# Mutating a minibinder against the kinase RsbW

The starting design is a 90-residue helical minibinder that rests mainly on its third and fourth helices, with some help from its first. Its target is the serine/threonine-protein kinase RsbW from Candidatus Kryptonia. All structures and binding effects here are computed, and only experiments could confirm them.

Target sequence: MPKRGENKELKIDSRLENLHKVREFIRKNAIKFGFDEIEAEKIVLAVDEVCTNSIKHSYRNKPDGEIKIEVKEEKDRFVIIISYGGLPFDPSKVKIESPVEKFKRTGKVKRGKLGMFIVHSFMDDVKYESKGDENVVVLIKFLGRDEKRR

Starting design: SIKMEILKEIKKVVKKKYGKKDPEKAEKLIKKINELAELVENSDNDDEEDKILAYFAIEAVVKGLVYGPPDGDVSDEEIDRAFNFLKHLV

Structure prediction before any mutation:
């Protein structure tokens, strides 16, 4: 079992039934890196939401796409890189709005963007990239930082 | 109210997946959802927006449980893990 700065990766087809494999892959690696169970579950949920969004919006629920999930363990940072194809993601068009604020503004309960709000709430940093025909989301969570507890 | 609309949607999702297929699992999940809602309302946090956000977090997690394995049933272990997480979150 490699132990020095290794990258770990998982590739799945763009099918929702594969997400349990992603959750287990992320949970195992987050615990091994040093997160407690609660922080690990925050990471798991964030990754799950990104993968769900890629399947539904970039792949339009077609099952023949590929999603690559890569974990990079840096000294105090747990870095998850999620790569997928399909329709291009334009990060300049991402608007993160609390569903409470949206309800106050529109008077309607709207459920379409809840997942990305959760991703940004649970991760310390979220980066979006588009390179050629590939969409990339980078999720970063720090270990042992002085941050708010739940 | 918005909290009641969220709670109603969560229960609708559970009943759609399990109501006929496995009524006992549906009732178990609904009971757990009601217990979480009581924890939210009885918490020391009086901030109404935080309570509404807690209901949205419950919705996100429960939908992941229900829709995550589209051809199979979510295991009791996954249910217990998810609800334990939600208890610590709210």
């Amino acid at each position: 079992m490699p132990k020095r700065g290794e990258n770990k990766e998982l590739k799945i087809d763009s099918r929702l039934e594969n997400l349990h494999k992603v959750r287990e892959f992320i949970r195992k690696n987050a615990i091994k890196f040093g997160f407690d169970e609660i922080e690990a579950e925050k990471i798991v949920l964030a990754v799950d939401e990104v993968c769900t969004n890629s399947i539904k919006h970039s792949y339009r629920n077609k099952p023949d796409g590929e999603i690559k999930i890569e974990v990079k363990e840096e000294k105090d940072r747990f870095v998850i890189i999620i790569s997928y194809g399909g329709l291009p993601f334009d990060p300049s068009k991402v608007k993160i709005e609390s569903p409470v604020e949206k309800f106050k503004r529109t008077g309607k309960v709207k459920r379409g963007k809840l997942g990305m709000f959760i991703v940004h709430s649970f991760m310390d940093d979220v980066k979006y990239e588009s390179k050629g025909d590939e969409n990339v989301v980078v999720l970063i969570k720090f270990l042992g930082r002085d941050e708010k507890r739940r | 109210s918005i909290k009641m609309e969220i709670l109603k949607e969560i229960k609708k999702v559970v009943k759609k997946k399990y109501g006929k297929k496995d009524p006992e699992k549906a009732e178990k999940l609904i009971k757990k959802i009601n217990e979480l809602a009581e924890l939210v309302e009885n918490s020391d946090n009086d901030d109404e927006e935080d309570k509404i956000l807690a209901y949205f977090a419950i919705e996100a997690v429960v939908k992941g449980l229900v829709y995550g394995p589209p051809d199979g049933d979510v295991s009791d272990e996954e249910i217990d893990r998810a609800f334990n997480f939600l208890k610590h979150l709210v």

Binder helix 3 lays Ile52, Leu53 and Phe56 on a hydrophobic target patch that includes Val100, Leu114 and Phe117. On helix 4, Phe85 sits among the target's Ile38, Glu41, Lys42 and Phe122.

Each round mutates the template, meaning the best design so far, and is compared with it. Residues belong to the binder unless marked as the target's or RsbW's.

## Round 1: isoleucine in place of Glu59 and Ala60

On helix 3, Glu59 forms a salt bridge with RsbW's Arg111, and Ala60 grazes RsbW's Glu49 and Ile118. How do two isoleucines fare here?

Predicted binding is much weaker, and no reliable pose emerges. Losing the charge pair, crowding a tight spot, or both may be responsible.

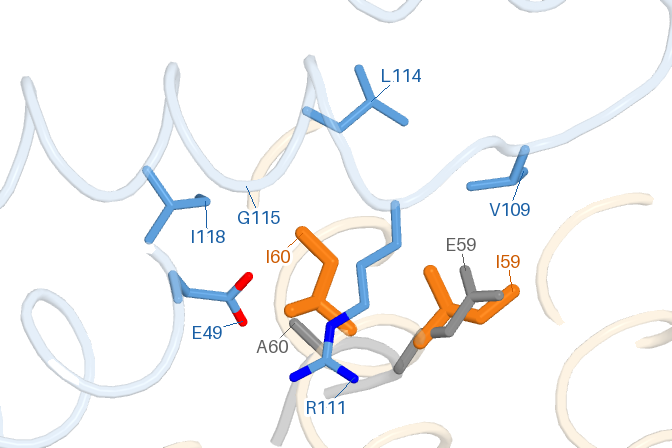
Isoleucines at 59 and 60 near RsbW's Glu49, Arg111 and Ile118, with old side chains gray, new ones orange and target residues blue. Each close-up shows one of several predicted models, with close polar atoms joined by dashes; a bond that most other predictions lack is treated as absent in the text.

## Round 2: asparagine in place of Glu5, glutamine in place of Ile52 and Glu59, isoleucine in place of Pro70

Glu5, on helix 1, has a backbone hydrogen bond with RsbW's Arg111, Glu59's partner. Ile52 contacts RsbW's Val100, and loop residue Pro70 meets RsbW's Glu17. What do these four mutations do?

They are predicted to impair binding severely, leaving the placement uncertain. Removing two acids near the arginine is one plausible cause, and making position 52 polar is another.

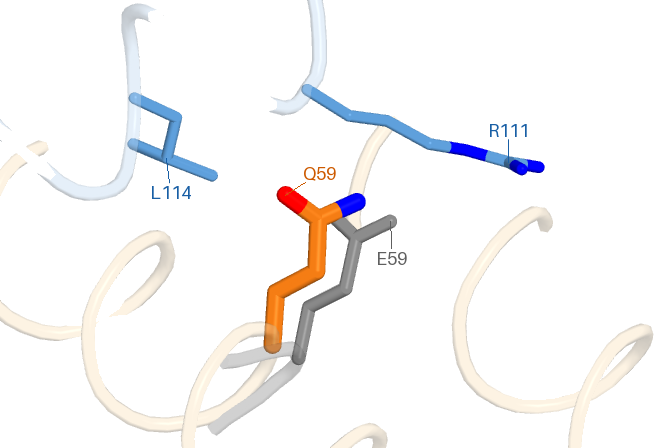
Glutamine in place of Glu59, beside RsbW's Arg111 and Leu114.

## Round 3: glycine in place of Pro69 and Pro70, alanine in place of Val74, lysine in place of His88

Of the three loop residues, only Pro70 steadily touches the target, at Glu17. His88, on helix 4, leans on RsbW's Ile38. What follows from trimming the loop and adding a lysine?

Predicted binding is improved, and this becomes the template. The backbones of Gly70 and Gly68 now hydrogen-bond to RsbW's His20, and Gly68 also bonds to RsbW's Arg23. Lys88 keeps the old contact. Glycine's flexibility may let the loop settle closer, though no mutation is tested alone.

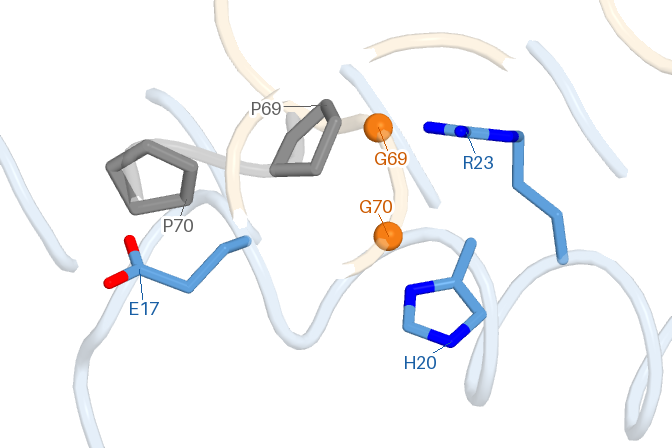
Glycines at 69 and 70 near RsbW's Glu17, His20 and Arg23, with the old binder overlaid on the new pose.

## Round 4: leucine in place of Glu78, methionine in place of Phe85

On helix 4, Glu78 pairs with RsbW's Arg23, while Phe85 lies against RsbW's Ile38, Glu41 and Lys42. Do aliphatic side chains suit these places?

This variant is a far poorer predicted binder. Met85 reaches RsbW's Leu45 and Phe122, but Leu78 cannot form the salt bridge, and Gly68 loses its bond to RsbW's His20. The polar losses may outweigh the new packing.

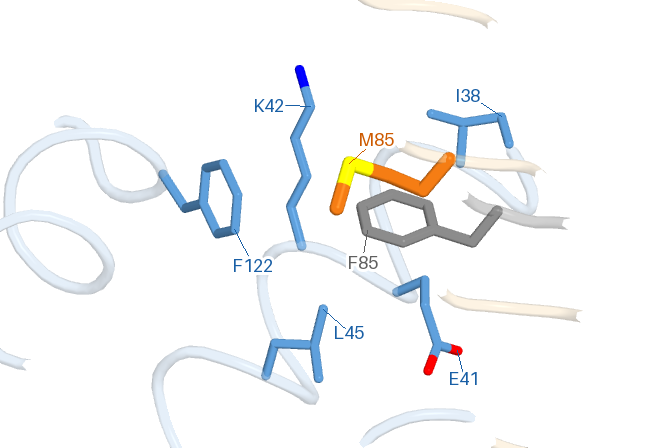
Methionine in place of Phe85, among RsbW's Ile38, Lys42, Leu45 and Phe122.

## Round 5: glutamate in place of Asp50, serine in place of Val61

Both lie on helix 3, where Asp50 has no stable target contact and Val61 rests on RsbW's Leu45. What is the effect?

Predicted affinity is higher, so both mutations are kept. Ser61 only brushes the leucine, but Ile52 moves onto RsbW's Phe103, Leu53 onto its Ser121 and Phe56 onto its Phe117. The helix seems to reseat, perhaps helped by the smaller serine.

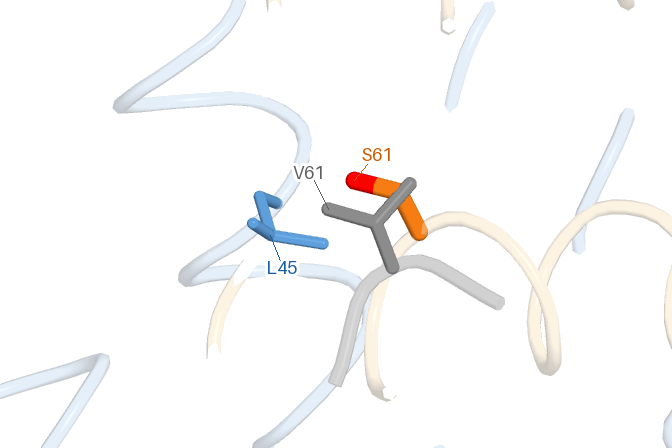
Serine in place of Val61, next to RsbW's Leu45.

## Round 6: leucine in place of Ile6, phenylalanine in place of Leu89

Ile6, on helix 1, skims RsbW's Arg111. Leu89, near the binder's C-terminus, contacts RsbW's Phe122. Does exchanging hydrophobic shapes matter?

Predicted binding is reduced. Phe89 adds contact with RsbW's Lys42, but Leu6 leaves the arginine and Glu59's salt bridge disappears, which may be the greater cost.

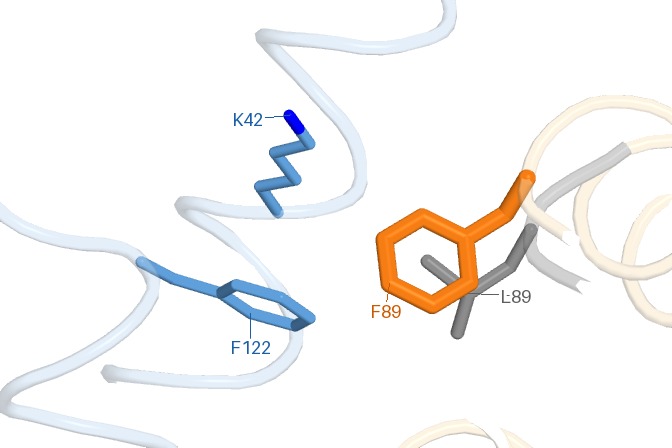
Phenylalanine in place of Leu89, with RsbW's Lys42 and Phe122.

## Round 7: arginine in place of Glu9, alanine in place of Leu89

Glu9, on helix 1, lightly touches RsbW's Arg111, and Leu89 sits on RsbW's Phe122. How does a charge reversal with a shortened side chain perform?

Predicted affinity is far lower, with no dependable pose. Arg9 could repel the target's arginine, and alanine probably falls short of the phenylalanine.

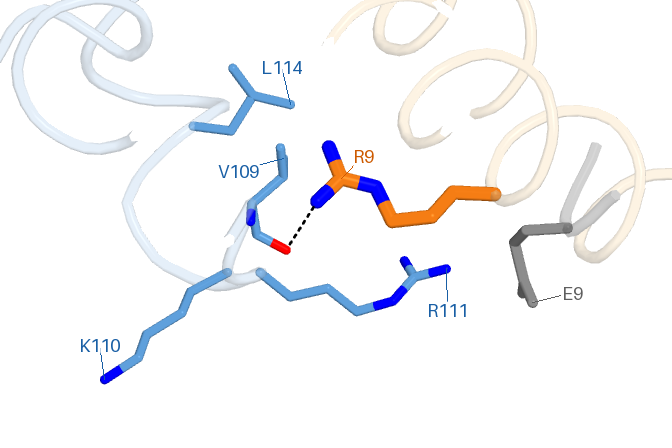
Arginine in place of Glu9, near RsbW's Lys110 and Arg111.

## Round 8: glutamine in place of Glu5, methionine in place of Leu53

Glu5 now just grazes RsbW's Arg111, while Leu53 meets RsbW's Ser121. What do these conservative mutations bring?

Predicted binding is weaker. Gln5 brushes RsbW's Phe103 and Val109, and Met53 turns to its Phe117. Ile52 and Phe56 slip back to their earlier partners, suggesting that the seating from round 5 is undone.

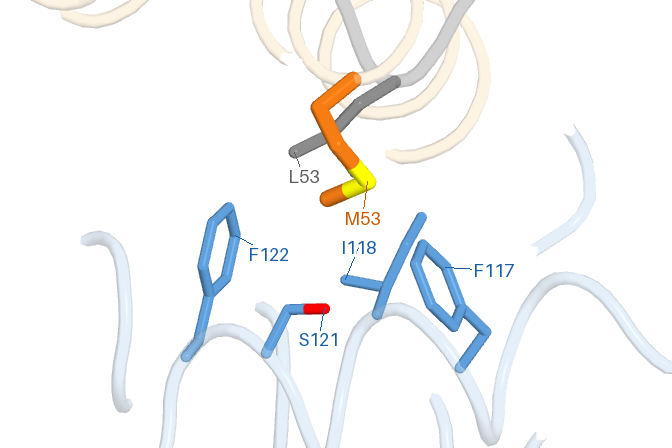
Methionine in place of Leu53, near RsbW's Phe117 and Ser121.

## Round 9: phenylalanine in place of Tyr55, aspartate in place of Tyr67

On helix 3, Tyr55 makes no lasting target contact and Tyr67 lies on RsbW's Leu16. What happens without the tyrosines?

The pair is predicted to impair binding. Asp67 keeps the leucine contact and gains a salt bridge with RsbW's Lys56, yet Ile52 and Phe56 again slip back. The new charge pair apparently does not compensate.

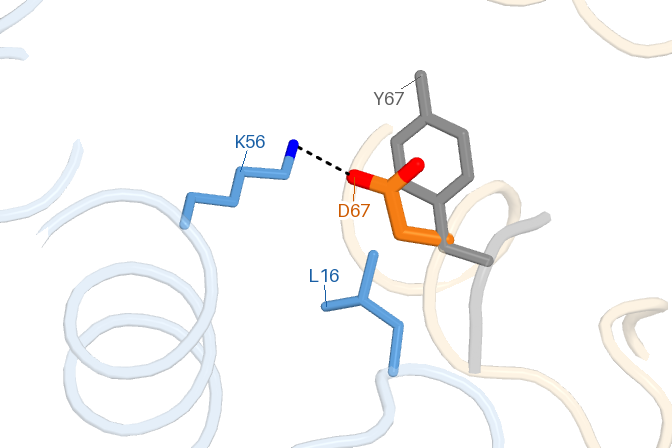
Aspartate in place of Tyr67, with RsbW's Leu16 and Lys56.

## Round 10: glutamate in place of Lys15, methionine in place of Ile58

Neither Lys15, on helix 1, nor Ile58, on helix 3, steadily touches the target. Do these positions count?

The variant is a better predicted binder and becomes the template. Both new residues stay off the target, while Ile2 gains contact with RsbW's Arg111 and Gly64 loses a hydrogen bond to its Arg23. The contacts do not readily explain the gain.

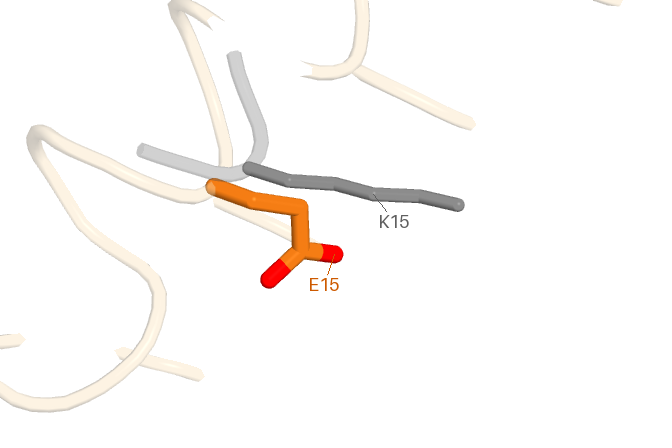
Glutamate in place of Lys15, with no target residue close enough to draw.

## Round 11: phenylalanine in place of Glu78, glutamate in place of Leu89

Glu78 now only brushes RsbW's His20 and Arg23, and Leu89 still contacts RsbW's Phe122. What if the acidic and hydrophobic positions trade character?

Predicted binding is sharply reduced, and the pose is unresolved. A ring in polar surroundings and a charge against phenylalanine could both be mismatches.

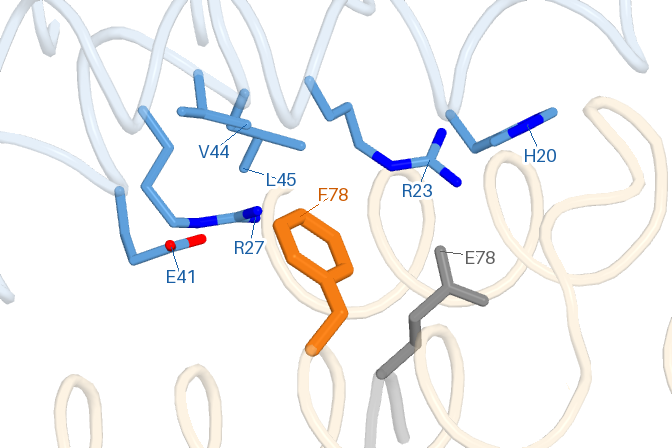
Phenylalanine in place of Glu78 near RsbW's His20 and Arg23, overlaid on the earlier design's pose.

## Round 12: aspartate in place of Glu5, proline in place of Leu89

Glu5 skims RsbW's Arg111, and Leu89 rests on RsbW's Phe122. How do a shorter acid and a proline compare?

Predicted affinity is much lower. Asp5 still skims the arginine, but Pro89 has no steady target contact and Ile52 leaves RsbW's Phe103. Proline may both remove packing and disturb the helix end.

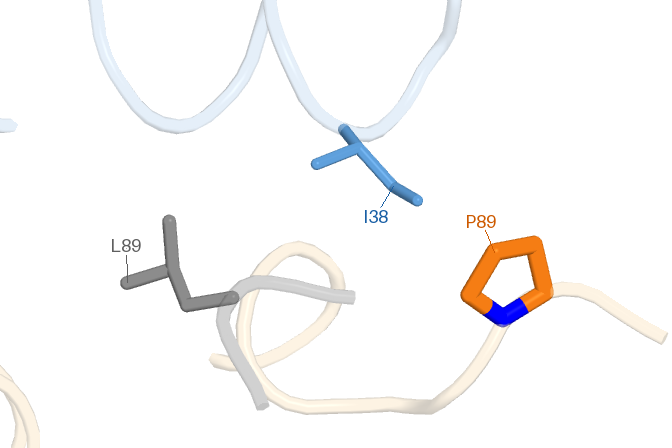
Proline in place of Leu89, with RsbW's Ile38 and the old binder overlaid on the new pose.

## Round 13: asparagine in place of Leu53, tyrosine in place of Lys88

Leu53 now nestles against RsbW's Phe117, Ser121 and Phe122, while Lys88 touches its Ile38. What comes of changing both?

Predicted binding is far weaker. Tyr88 retains its partner, but Asn53 keeps only RsbW's Phe117. A polar amide probably suits this aromatic patch poorly.

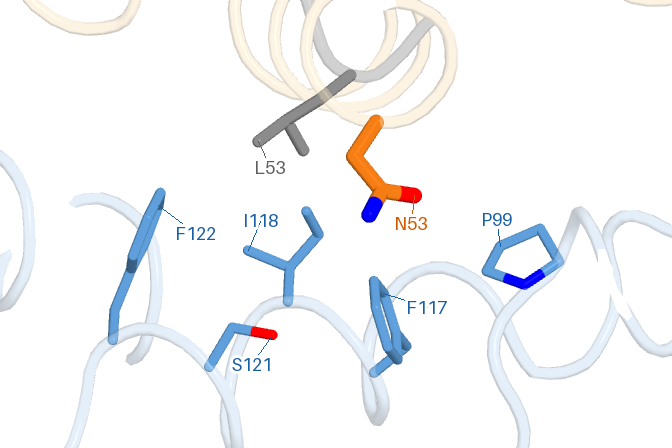
Asparagine in place of Leu53, near RsbW's Phe117, Ser121 and Phe122.

## Round 14: threonine in place of Gly64, serine in place of Gly72

Gly64, on helix 3, grazes RsbW's Arg23 and Asp48. Gly72, in the loop, has no stable target contact. What does adding side chains do?

It gives a poorer predicted binder. Thr64 packs against the arginine and hydrogen-bonds to the aspartate, but the binder's Glu49 leaves RsbW's Phe103 and Lys104. Extra bulk may tilt the helix.

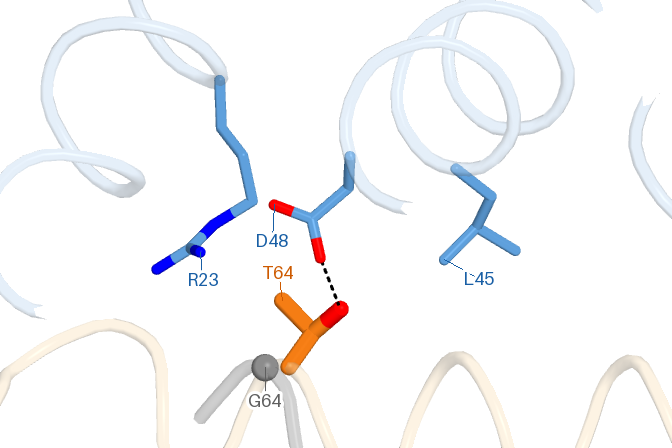
Threonine in place of Gly64, with RsbW's Arg23 and Asp48.

## Round 15: tryptophan in place of Glu5, glutamate in place of Gly68

Glu5 brushes RsbW's Arg111, and Gly68 ends helix 3 with backbone bonds to RsbW's His20 and Arg23. How do larger residues fare?

Predicted binding is reduced. Trp5 merely grazes RsbW's Leu114, while Glu68 trades the backbone bonds for a salt bridge with the target's Arg23. Glycine's close approach may be worth more.

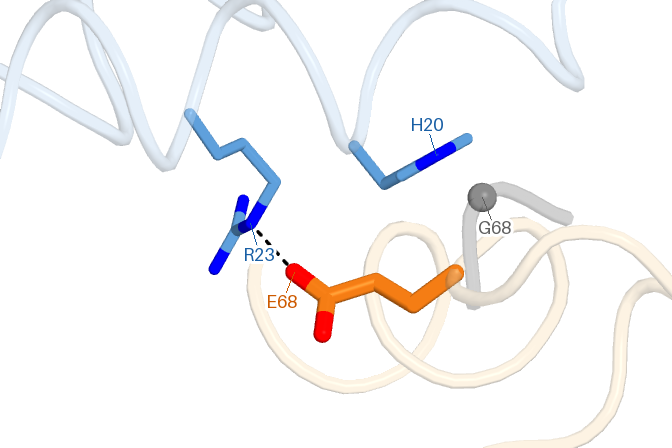
Glutamate in place of Gly68 near RsbW's His20 and Arg23, with the old binder overlaid on the new pose.

## Round 16: lysine in place of Glu5, valine in place of Ala60

Glu5 lies at the edge of RsbW's Arg111, and Ala60 fits against RsbW's Leu45 and Glu49. What do a positive charge and a branched side chain do?

Predicted affinity is lower. Lys5 remains near the like-charged arginine, and Val60 shifts to RsbW's Ile118. As in round 1, a larger residue at 60 may fit poorly.

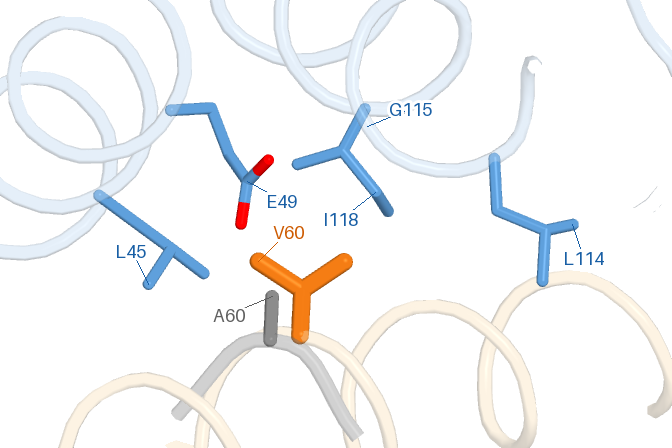
Valine in place of Ala60, among RsbW's Leu45, Glu49 and Ile118.

## Round 17: valine in place of Phe56, leucine in place of Phe85

Phe56 spans RsbW's Val109, Leu114, Phe117 and Ile118, while Phe85 touches its Ile38, Glu41, Lys42 and Phe122. How do smaller hydrophobic residues compare?

They are predicted to impair binding. Val56 keeps only RsbW's Leu114 and Ile118, and Leu85 meets only its Glu37 and Glu41. Lys88 gains a salt bridge with that Glu37, but the lost hydrophobic coverage likely matters more.

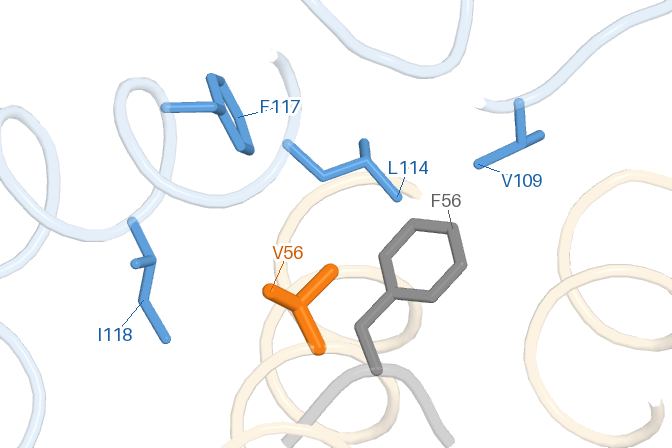
Valine in place of Phe56, near RsbW's Val109, Leu114, Phe117 and Ile118.

## Round 18: valine in place of Ile6, glutamate in place of Lys8

On helix 1, Ile6 skims RsbW's Arg111 and Lys8 has no steady target contact. What do a shorter side chain and a reversed charge bring?

Predicted binding is stronger, and both are kept. Val6 and Phe56 now pack against the arginine, Ile2 reaches RsbW's Lys110, and Ile52 adds its Phe117. Valine may allow a closer fit, and Glu8, though out of contact, may complement this basic target loop.

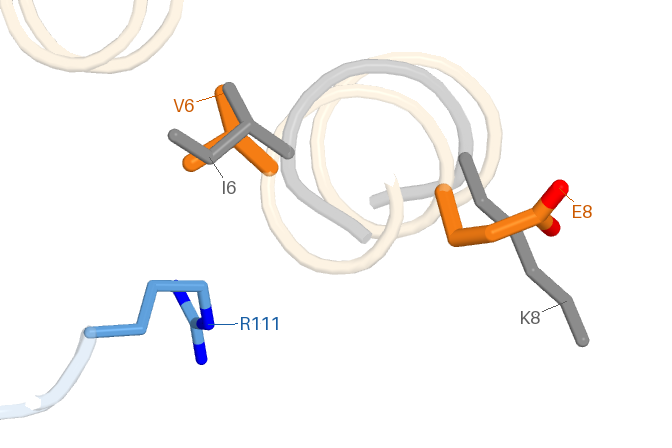
Valine in place of Ile6 and glutamate in place of Lys8, with RsbW's Arg111.

## The final design and what RsbW wants

The best design carries the mutations of rounds 3, 5, 10 and 18. It is a far better predicted binder than the start, with a confidently modelled interface.

Final design: SIKMEVLEEIKKVVEKKYGKKDPEKAEKLIKKINELAELVENSDNDDEEEKILAYFAMEASVKGLVYGGGDGDASDEEIDRAFNFLKKLV

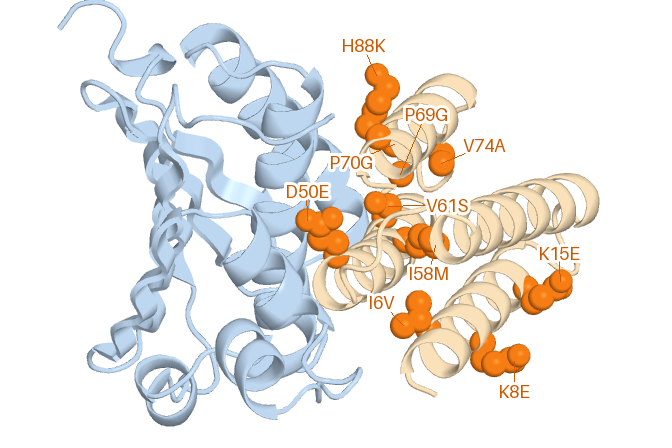
The final complex, with the target pale blue, the binder pale orange and side chains that differ from the start as orange spheres.

Mutations always came in groups, so lessons about single positions are inferences. The predictions favor hydrophobic Ile52, Leu53 and Phe56 over the patch around RsbW's Phe103, Leu114, Phe117 and Ile118, with Phe85 and Leu89 covering its Ile38 and Phe122. Around RsbW's Arg111, they favor glutamates at 5, 9 and 59 and a compact valine at 6. They also favor small residues at 60 and 61, and glycines at 64 and 68 to 70, where the backbone approaches RsbW's His20 and Arg23.

The changes to avoid, by these predictions, are polar or smaller residues on the hydrophobic patches, positive charges added beside RsbW's Arg111, hydrophobic residues at 78, and bulk where the backbone runs close. A new salt bridge or hydrogen bond may not repay the loss of a well-seated helix 3.